Mutations in an antibody Fv against an AsnC family regulator

The target was an AsnC family transcriptional regulator from Pseudomonadota.

Target sequence: MIERTVALLSTQKLGLSMTVFVEVKLSGHGRRYLAEFEEAIIGHPEVLECYTMAGGMDFMLKVVAQDIASYERFLRDHLLQLPHVHEAHSNIAMSTVKRTTELPLD

Starting Fv, numbered sequentially along each chain: VH: EVQLVQSGAEVKKPGSSVKVSCKASGYTYPLEYDHWVRQAPGQGLEWIGEINADFDYKKYNQKFKDRATLTVDKSTSTAYMELSSLRSEDTAVYYCARSDLQLLILDFPVWGQGTLVTVSS VL: DIQMTQSPSSVSASVGDRVTITCKASQSVRTLLAWYQQKPGKSPKLLIYKAGILMSGVPSRFSDSGSGTDFTLTISSLQPEDFATYFCQQDKSSEYTFGGGTKVEIK

The two are predicted to dock like this:
Amino acid sequence: MIERTVALLSTQKLGLSMTVFVEVKLSGHGRRYLAEFEEAIIGHPEVLECYTMAGGMDFMLKVVAQDIASYERFLRDHLLQLPHVHEAHSNIAMSTVKRTTELPLD
Amino acid sequence: EVQLVQSGAEVKKPGSSVKVSCKASGYTYPLEYDHWVRQAPGQGLEWIGEINADFDYKKYNQKFKDRATLTVDKSTSTAYMELSSLRSEDTAVYYCARSDLQLLILDFPVWGQGTLVTVSS
Amino acid sequence: DIQMTQSPSSVSASVGDRVTITCKASQSVRTLLAWYQQKPGKSPKLLIYKAGILMSGVPSRFSDSGSGTDFTLTISSLQPEDFATYFCQQDKSSEYTFGGGTKVEIK
């Protein structure tokens, strides 16, 4: 029942002190639009997580960066170049209150 | 909606400094950047620099980096641009503007009304 | 720096005319190009950003096309309120640069 074992690394000690949650809305919802975006996002190591969302926005991304300047460069060079992005919102994580991979068993 | 209101026109002598203020009305977010842009009479637009005080971040156009100083007073929601060693070619309208990386808008959807700075001997 | 070259410098047109303005970048800015309108004595107003996204409240007669280095702003049917100067701006570099402007005047 274990899928894999990984080490959890300190983002702060690696110089990745900024975490940003990005909501993305595409300009269309056809299967091709979604598939092209999904395929493009996999190649960006700054994006740690990407979920399809129910509701008004199409995707939620978890992005890490060294600082605000490197996040801005990621936006210019990568995120805004992804196919079919119509609208997005960046939400900075100001602090981590809780983060765990431990599942509630029993 | 944010509005940007700038200080009034100024007349300065060559060699002096000017400090232009830009007060924001409304709520601000950590991913909003304050920009300064100038426009000489009958000329195009020239970007001076940007500041995000929440992250202690500034960047200047190389042309201005030795003479321009950008600051923000967060308690009054007021940005400032100071330009030193003024010359007659610094005569221009100086605008503050905002980009909003929360909305992924790197351009300037919000502008102040402009401040005319005249440098004459 | 990325230089932005805008042409023409001015255009004389009548209400109802189709007006096109071009903007050329010295290197690729991909799709990170914006257009502004500026009326005399007023601050610039953002019309279009990220090459093709209209700001809220901007009439649909405004459109742009292009990517890479060559961009065009089109006003499909000129209205009296459209007589103004138009500027392009590149956002590929954080050292933003603007085109020299195109003044659209009444014929």

The structures and binding effects described here, however plausible, were computed and not measured.

The first design put aspartate in place of light-chain Ser94, in CDR-L3, and ranked lower than the start. Serine had only brushed the target's Glu72 and Arg76. An acid here may have been repelled by Glu72, but the mutant could not be placed reliably on the target, so the cause stayed uncertain. Serine was kept.

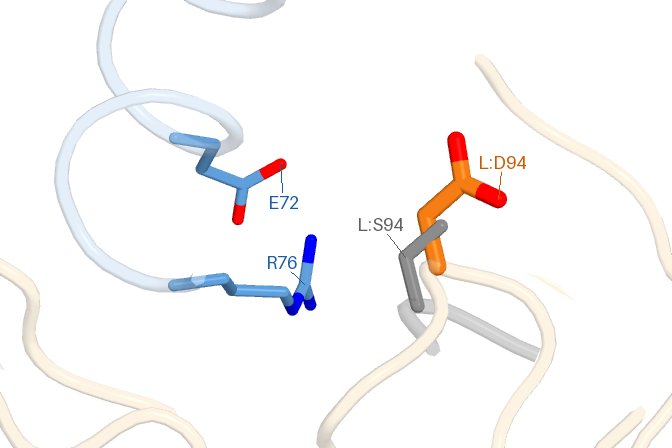
Aspartate (new side chain, orange) in place of light-chain Ser94 (old side chain, gray), with target Glu72 and Arg76 (blue). In every panel, a dashed line is a polar contact in that particular model; a bond that most other predictions lack is treated as absent in the text.

Serine in place of light-chain Asp91, also in CDR-L3, ranked about the same as the start and was not adopted. Both residues hydrogen-bonded to the target's Arg76 through their backbone, which probably explained why the side chain's charge mattered so little.

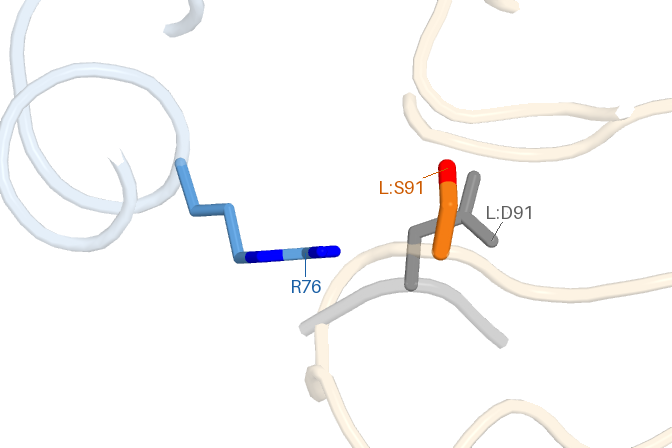
Serine in place of light-chain Asp91, with target Arg76.

With arginine in place of heavy-chain Leu103, in CDR-H3, predicted binding was essentially unchanged. Leucine had rested against the target's His89, whereas arginine only grazed Ala88 and His89. Nearby, heavy-chain Leu101 lost its contact with target Glu72 and its backbone hydrogen bond to Ser90. The contacts did not explain why these losses cost so little. Leucine stayed.

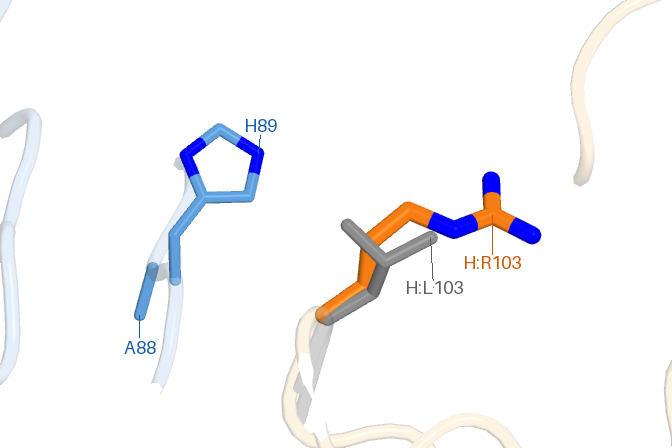
Arginine in place of heavy-chain Leu103, with target Ala88 and His89.

Aspartate in place of light-chain Ser93, in CDR-L3, ranked level with the start and was set aside. Like serine, it made only glancing contact with the target's Arg76. Opposite charges can attract, but no salt bridge formed here.

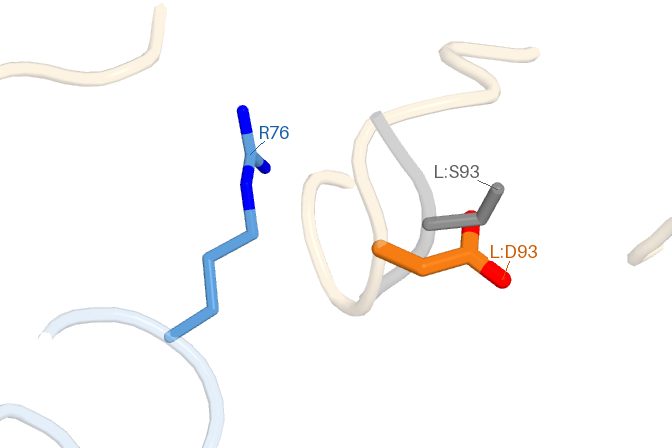
Aspartate in place of light-chain Ser93, with target Arg76.

Threonine in place of heavy-chain Gln102, in CDR-H3, was predicted neither to stabilize nor to destabilize the complex. Either residue formed a backbone-to-backbone hydrogen bond with Ser90, on a target strand, and such a bond needs no particular side chain. Heavy-chain Tyr33 gained a hydrogen bond to target Glu72 without evident benefit. The start remained the best design so far.

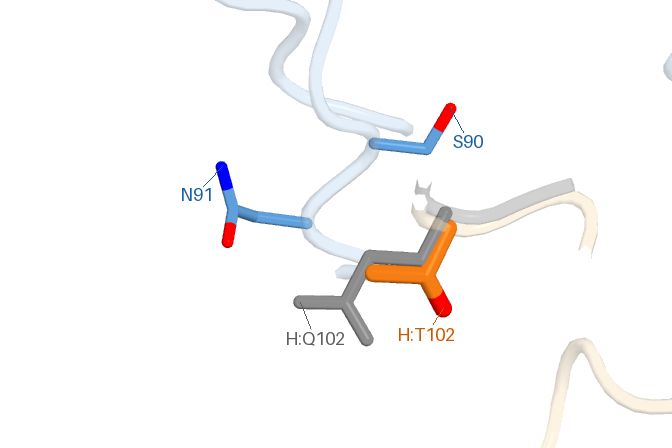
Threonine in place of heavy-chain Gln102, with target Ser90 and Asn91.

The next design combined glycine in place of heavy-chain Leu104, serine in place of light-chain Asp91 and arginine in place of light-chain Lys92. It was expected to be a stronger binder than the start. In CDR-H3, leucine had lain against the target's Leu75, Leu79, Leu80 and Ala88. Glycine gave up that packing and made a backbone-to-backbone hydrogen bond with Ala88, perhaps because a flexible residue with no side chain let the loop approach the strand. In CDR-L3, Ser91 kept the backbone bond to target Arg76, and Arg92 kept the salt bridge with target Asp77. Although serine alone had been neutral, this comparison could not divide the credit. All three mutations were carried forward.

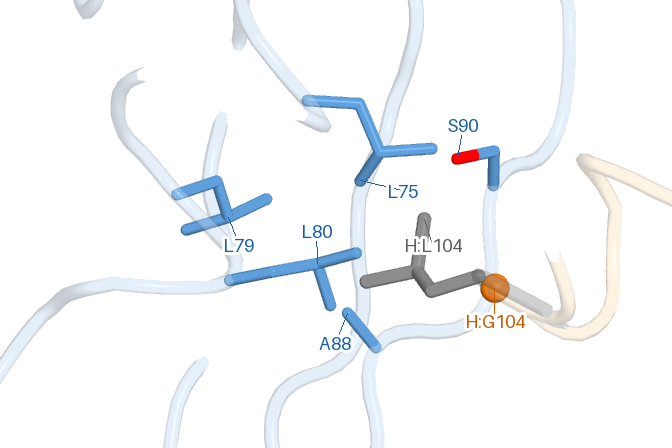
Glycine in place of heavy-chain Leu104, with target Leu75, Leu79, Leu80, Ala88 and Ser90.

Threonine in place of heavy-chain Lys58 ranked alongside the best design so far. Neither residue at this CDR-H2 position made lasting contact with the target, so the lost charge probably had little bearing on the interface. Lysine was retained.

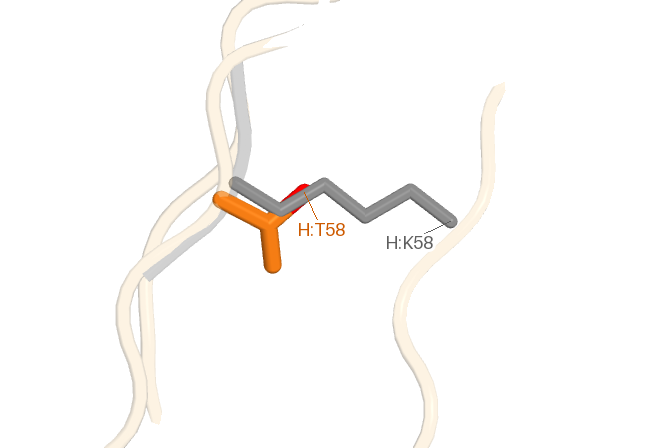
Threonine in place of heavy-chain Lys58, with no target residue near enough to be drawn.

Another design brought together threonine in place of heavy-chain Phe55, glutamine in place of heavy-chain Leu101 and serine in place of light-chain Leu32. It was predicted to bind far worse. Phe55, in CDR-H2, had covered the target's Met18, Ile68 and Ile92. Leu101, in CDR-H3, had leaned on target Glu72 and Leu75, and Leu32, in CDR-L1, on target Arg76 and Leu80. The mutant gave no dependable model of the complex. Replacing three hydrophobic side chains with polar ones plausibly removed much of the nonpolar packing, though no single mutation could be blamed. All were dropped.

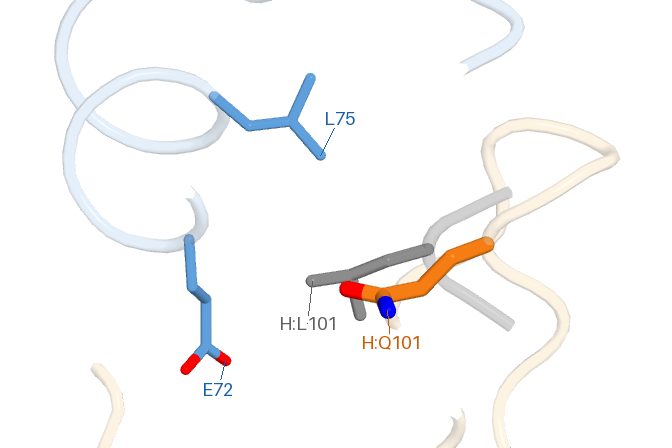
Glutamine in place of heavy-chain Leu101, laid onto the earlier design's pose, with target Glu72 and Leu75.

Glycine in place of light-chain Arg30, in CDR-L1, ranked higher than the best design so far. Arginine had lain against the target's Gln81, which glycine hardly reached, while heavy-chain Tyr33 gained contact with target Ile68. These changes did not clearly explain the gain. Glycine may have eased the loop's shape, or spared the cost of ordering a long, charged side chain. The mutation was carried forward.

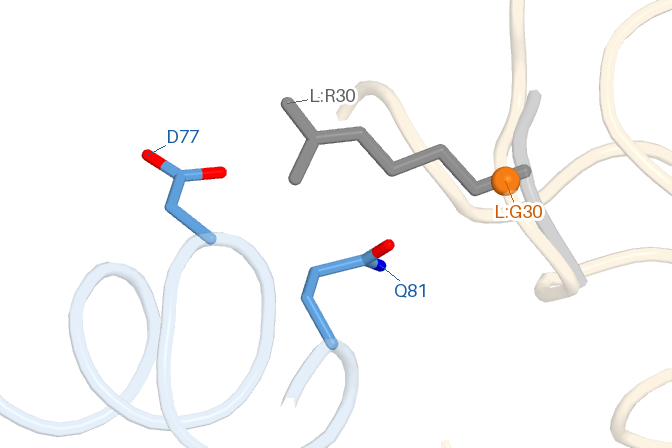
Glycine in place of light-chain Arg30, with target Asp77 and Gln81.

Tryptophan in place of light-chain Lys50, in CDR-L2, left the ranking about where it was. Lysine had donated hydrogen bonds to the backbone of the target's Leu80 and Val85 and had touched Leu80. Tryptophan lost those bonds but spread across target Leu80, Val85, His86 and Glu87. Broader packing apparently made up for the polar contacts and no more, and lysine stayed.

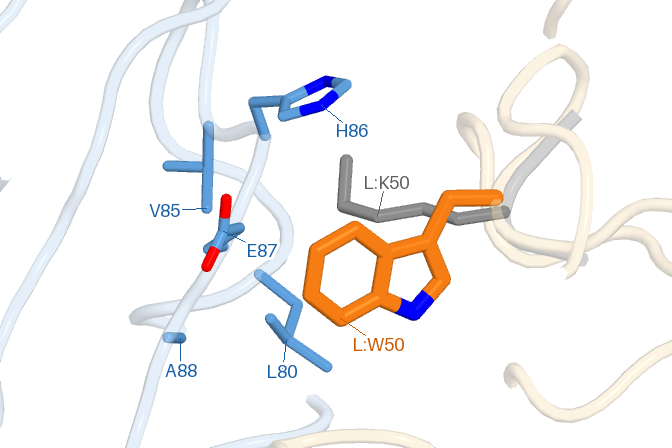
Tryptophan in place of light-chain Lys50, with target Leu80, Val85, His86 and Glu87.

Leucine in place of heavy-chain Gln102, histidine in place of heavy-chain Gly104 and arginine in place of light-chain Ser93 were together predicted to destabilize the complex. Leu102 kept the backbone bond to the target's Ser90 and added packing there. His104 contacted target Leu75, Leu80, Ala88 and His89 and hydrogen-bonded to Ser90, but lacked glycine's backbone bond to Ala88. Arg93 formed a salt bridge with target Asp77, and light-chain Tyr96 settled against target Arg76. Meanwhile, heavy-chain Tyr33 lost its packing against target Ile68 and Glu72, as did heavy-chain Leu101 against Glu72. The added bulk may have shifted the loops, but the mutations' effects could not be separated. Despite the many new contacts, none of the three was kept.

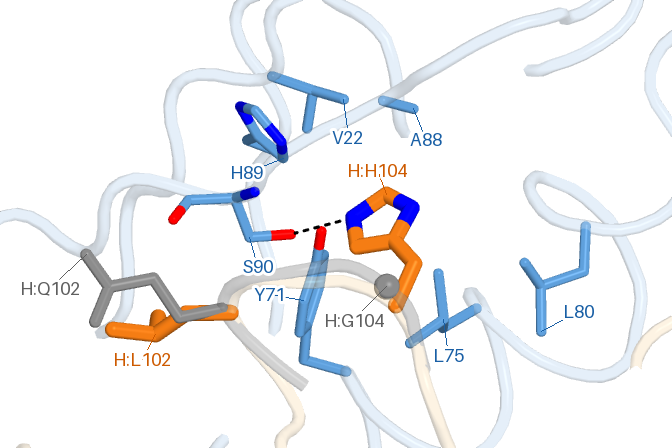
Histidine in place of heavy-chain Gly104 and leucine in place of heavy-chain Gln102, with target Leu75, Leu80, Ala88, His89 and Ser90.

Leucine in place of heavy-chain Gly104, a return to the starting residue, ranked worse than the best design so far. It restored packing against the target's Leu75, Leu80 and Ala88 but lost the backbone bond to Ala88. This single mutation suggested that close backbone pairing was worth more here than covering a hydrophobic patch, a reading that also fitted the histidine design. Glycine remained.

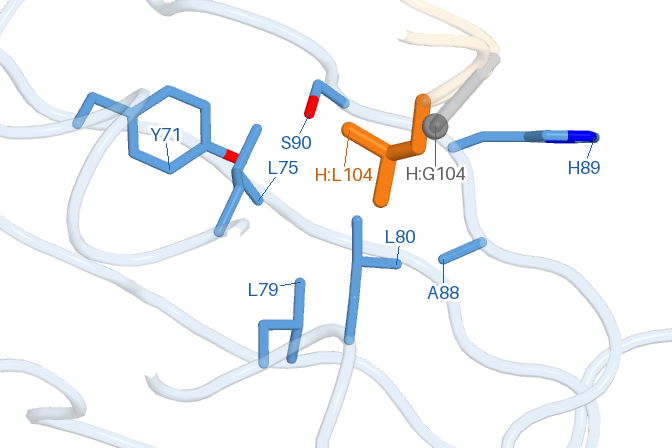
Leucine in place of heavy-chain Gly104, with target Leu75, Leu79, Leu80 and Ala88.

Phenylalanine in place of heavy-chain Tyr33, in CDR-H1, was predicted to bind better. Tyrosine had touched both Ile68 and Glu72 on a target helix, whereas phenylalanine touched only Ile68. The two side chains differ by a hydroxyl, which in the best design so far had made no hydrogen bond to the target. Removing it may have avoided the cost of partly burying a polar group while keeping the ring against isoleucine. Phenylalanine was carried forward.

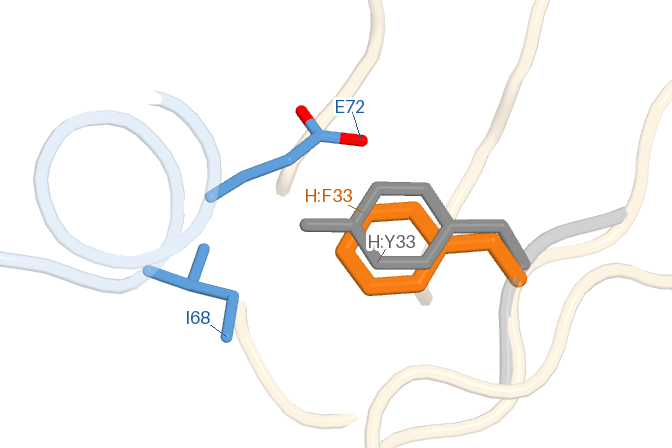
Phenylalanine in place of heavy-chain Tyr33, with target Ile68 and Glu72.

Leucine in place of heavy-chain Gly104 was then tried on this new background, and the design was expected to be a weaker binder. Leucine met the target's Leu75 and Ala88, once more at the expense of the backbone bond to Ala88. The preference for glycine thus held with either aromatic residue at heavy-chain position 33, and glycine was kept.

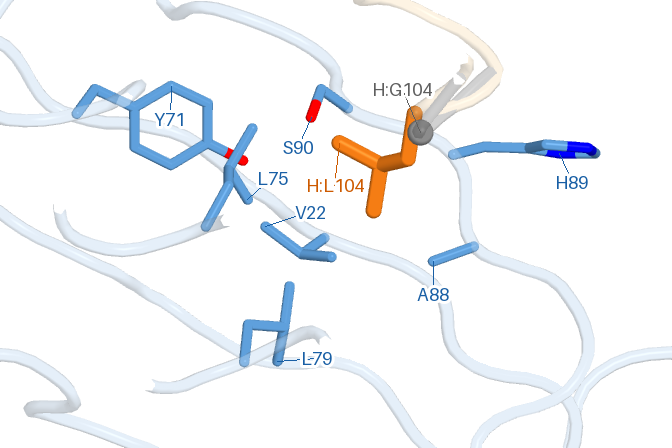
Leucine in place of heavy-chain Gly104, with target Tyr71, Leu75, Leu79 and Ala88.

A design with leucine in place of light-chain Ser93, aspartate in place of light-chain Ser94 and asparagine in place of light-chain Tyr96 ranked lower. These CDR-L3 positions all lay around the target's Arg76. Leu93 only skimmed it, as serine had, and Asp94 formed a salt bridge with it. However, Asn96 lost tyrosine's hydrogen bond to that arginine, light-chain Ser91 lost its backbone bond to it, and the positive charge of heavy-chain Lys59 now sat close by. The salt bridge apparently could not offset these changes, although no one mutation was shown to be responsible. All three were discarded.

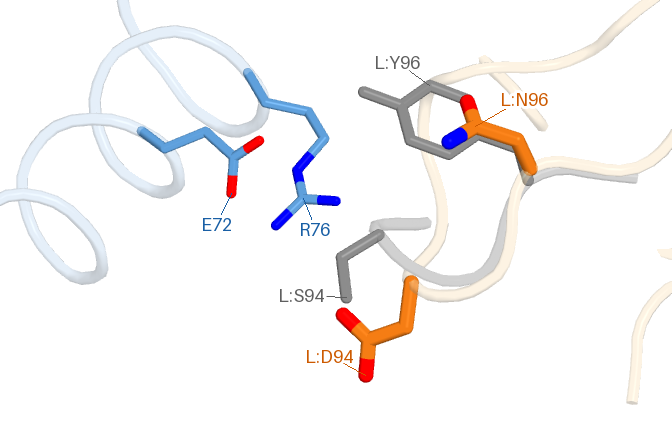
Aspartate in place of light-chain Ser94 and asparagine in place of light-chain Tyr96, with target Glu72 and Arg76.

The best design overall carried heavy-chain Phe33 and Gly104 with light-chain Gly30, Ser91 and Arg92. It ranked far better than the start, and its interface was predicted with moderate confidence.

Its sequence: VH: EVQLVQSGAEVKKPGSSVKVSCKASGYTYPLEFDHWVRQAPGQGLEWIGEINADFDYKKYNQKFKDRATLTVDKSTSTAYMELSSLRSEDTAVYYCARSDLQLGILDFPVWGQGTLVTVSS VL: DIQMTQSPSSVSASVGDRVTITCKASQSVGTLLAWYQQKPGKSPKLLIYKAGILMSGVPSRFSDSGSGTDFTLTISSLQPEDFATYFCQQSRSSEYTFGGGTKVEIK

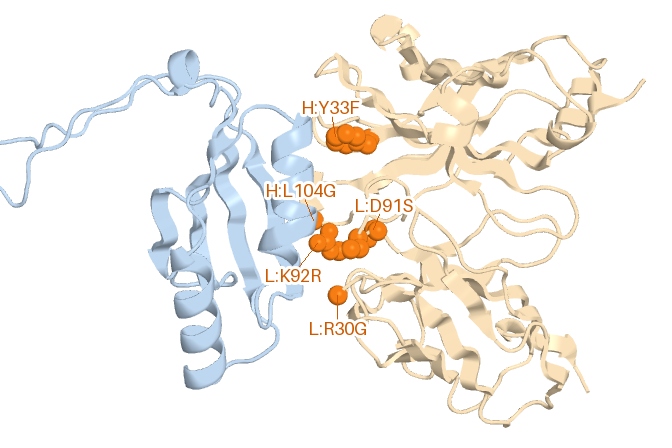
The whole final complex, with the target pale blue, the binder pale orange and the side chains that differ from the start as orange spheres.

Against this target, the predictions favored a CDR-H3 whose backbone paired with the strand at target Ala88 and Ser90, through heavy-chain positions 101, 102 and 104. Position 102 accepted glutamine or threonine, while position 104 did best as glycine. They also favored hydrophobic side chains around that pairing: heavy-chain Phe33 and Phe55 near target Ile68, heavy-chain Leu101 on target Leu75, and light-chain Leu32 on target Leu80, though the last three were tested only together. Heavy-chain Leu31, Tyr57 and Leu106 added packing but were never varied.

In the light chain, the favored design met target Arg76 with hydrogen bonds from Tyr96 and the backbone of position 91, and target Asp77 with a positive side chain at position 92. Glycine outranked arginine at light-chain position 30, and position 50 took lysine or tryptophan about equally well. The predictions argued against bulk at heavy-chain position 104, aspartate at light-chain position 94, making the hydrophobic contacts polar all at once, and trading the hydrogen bonds around target Arg76 for a salt bridge.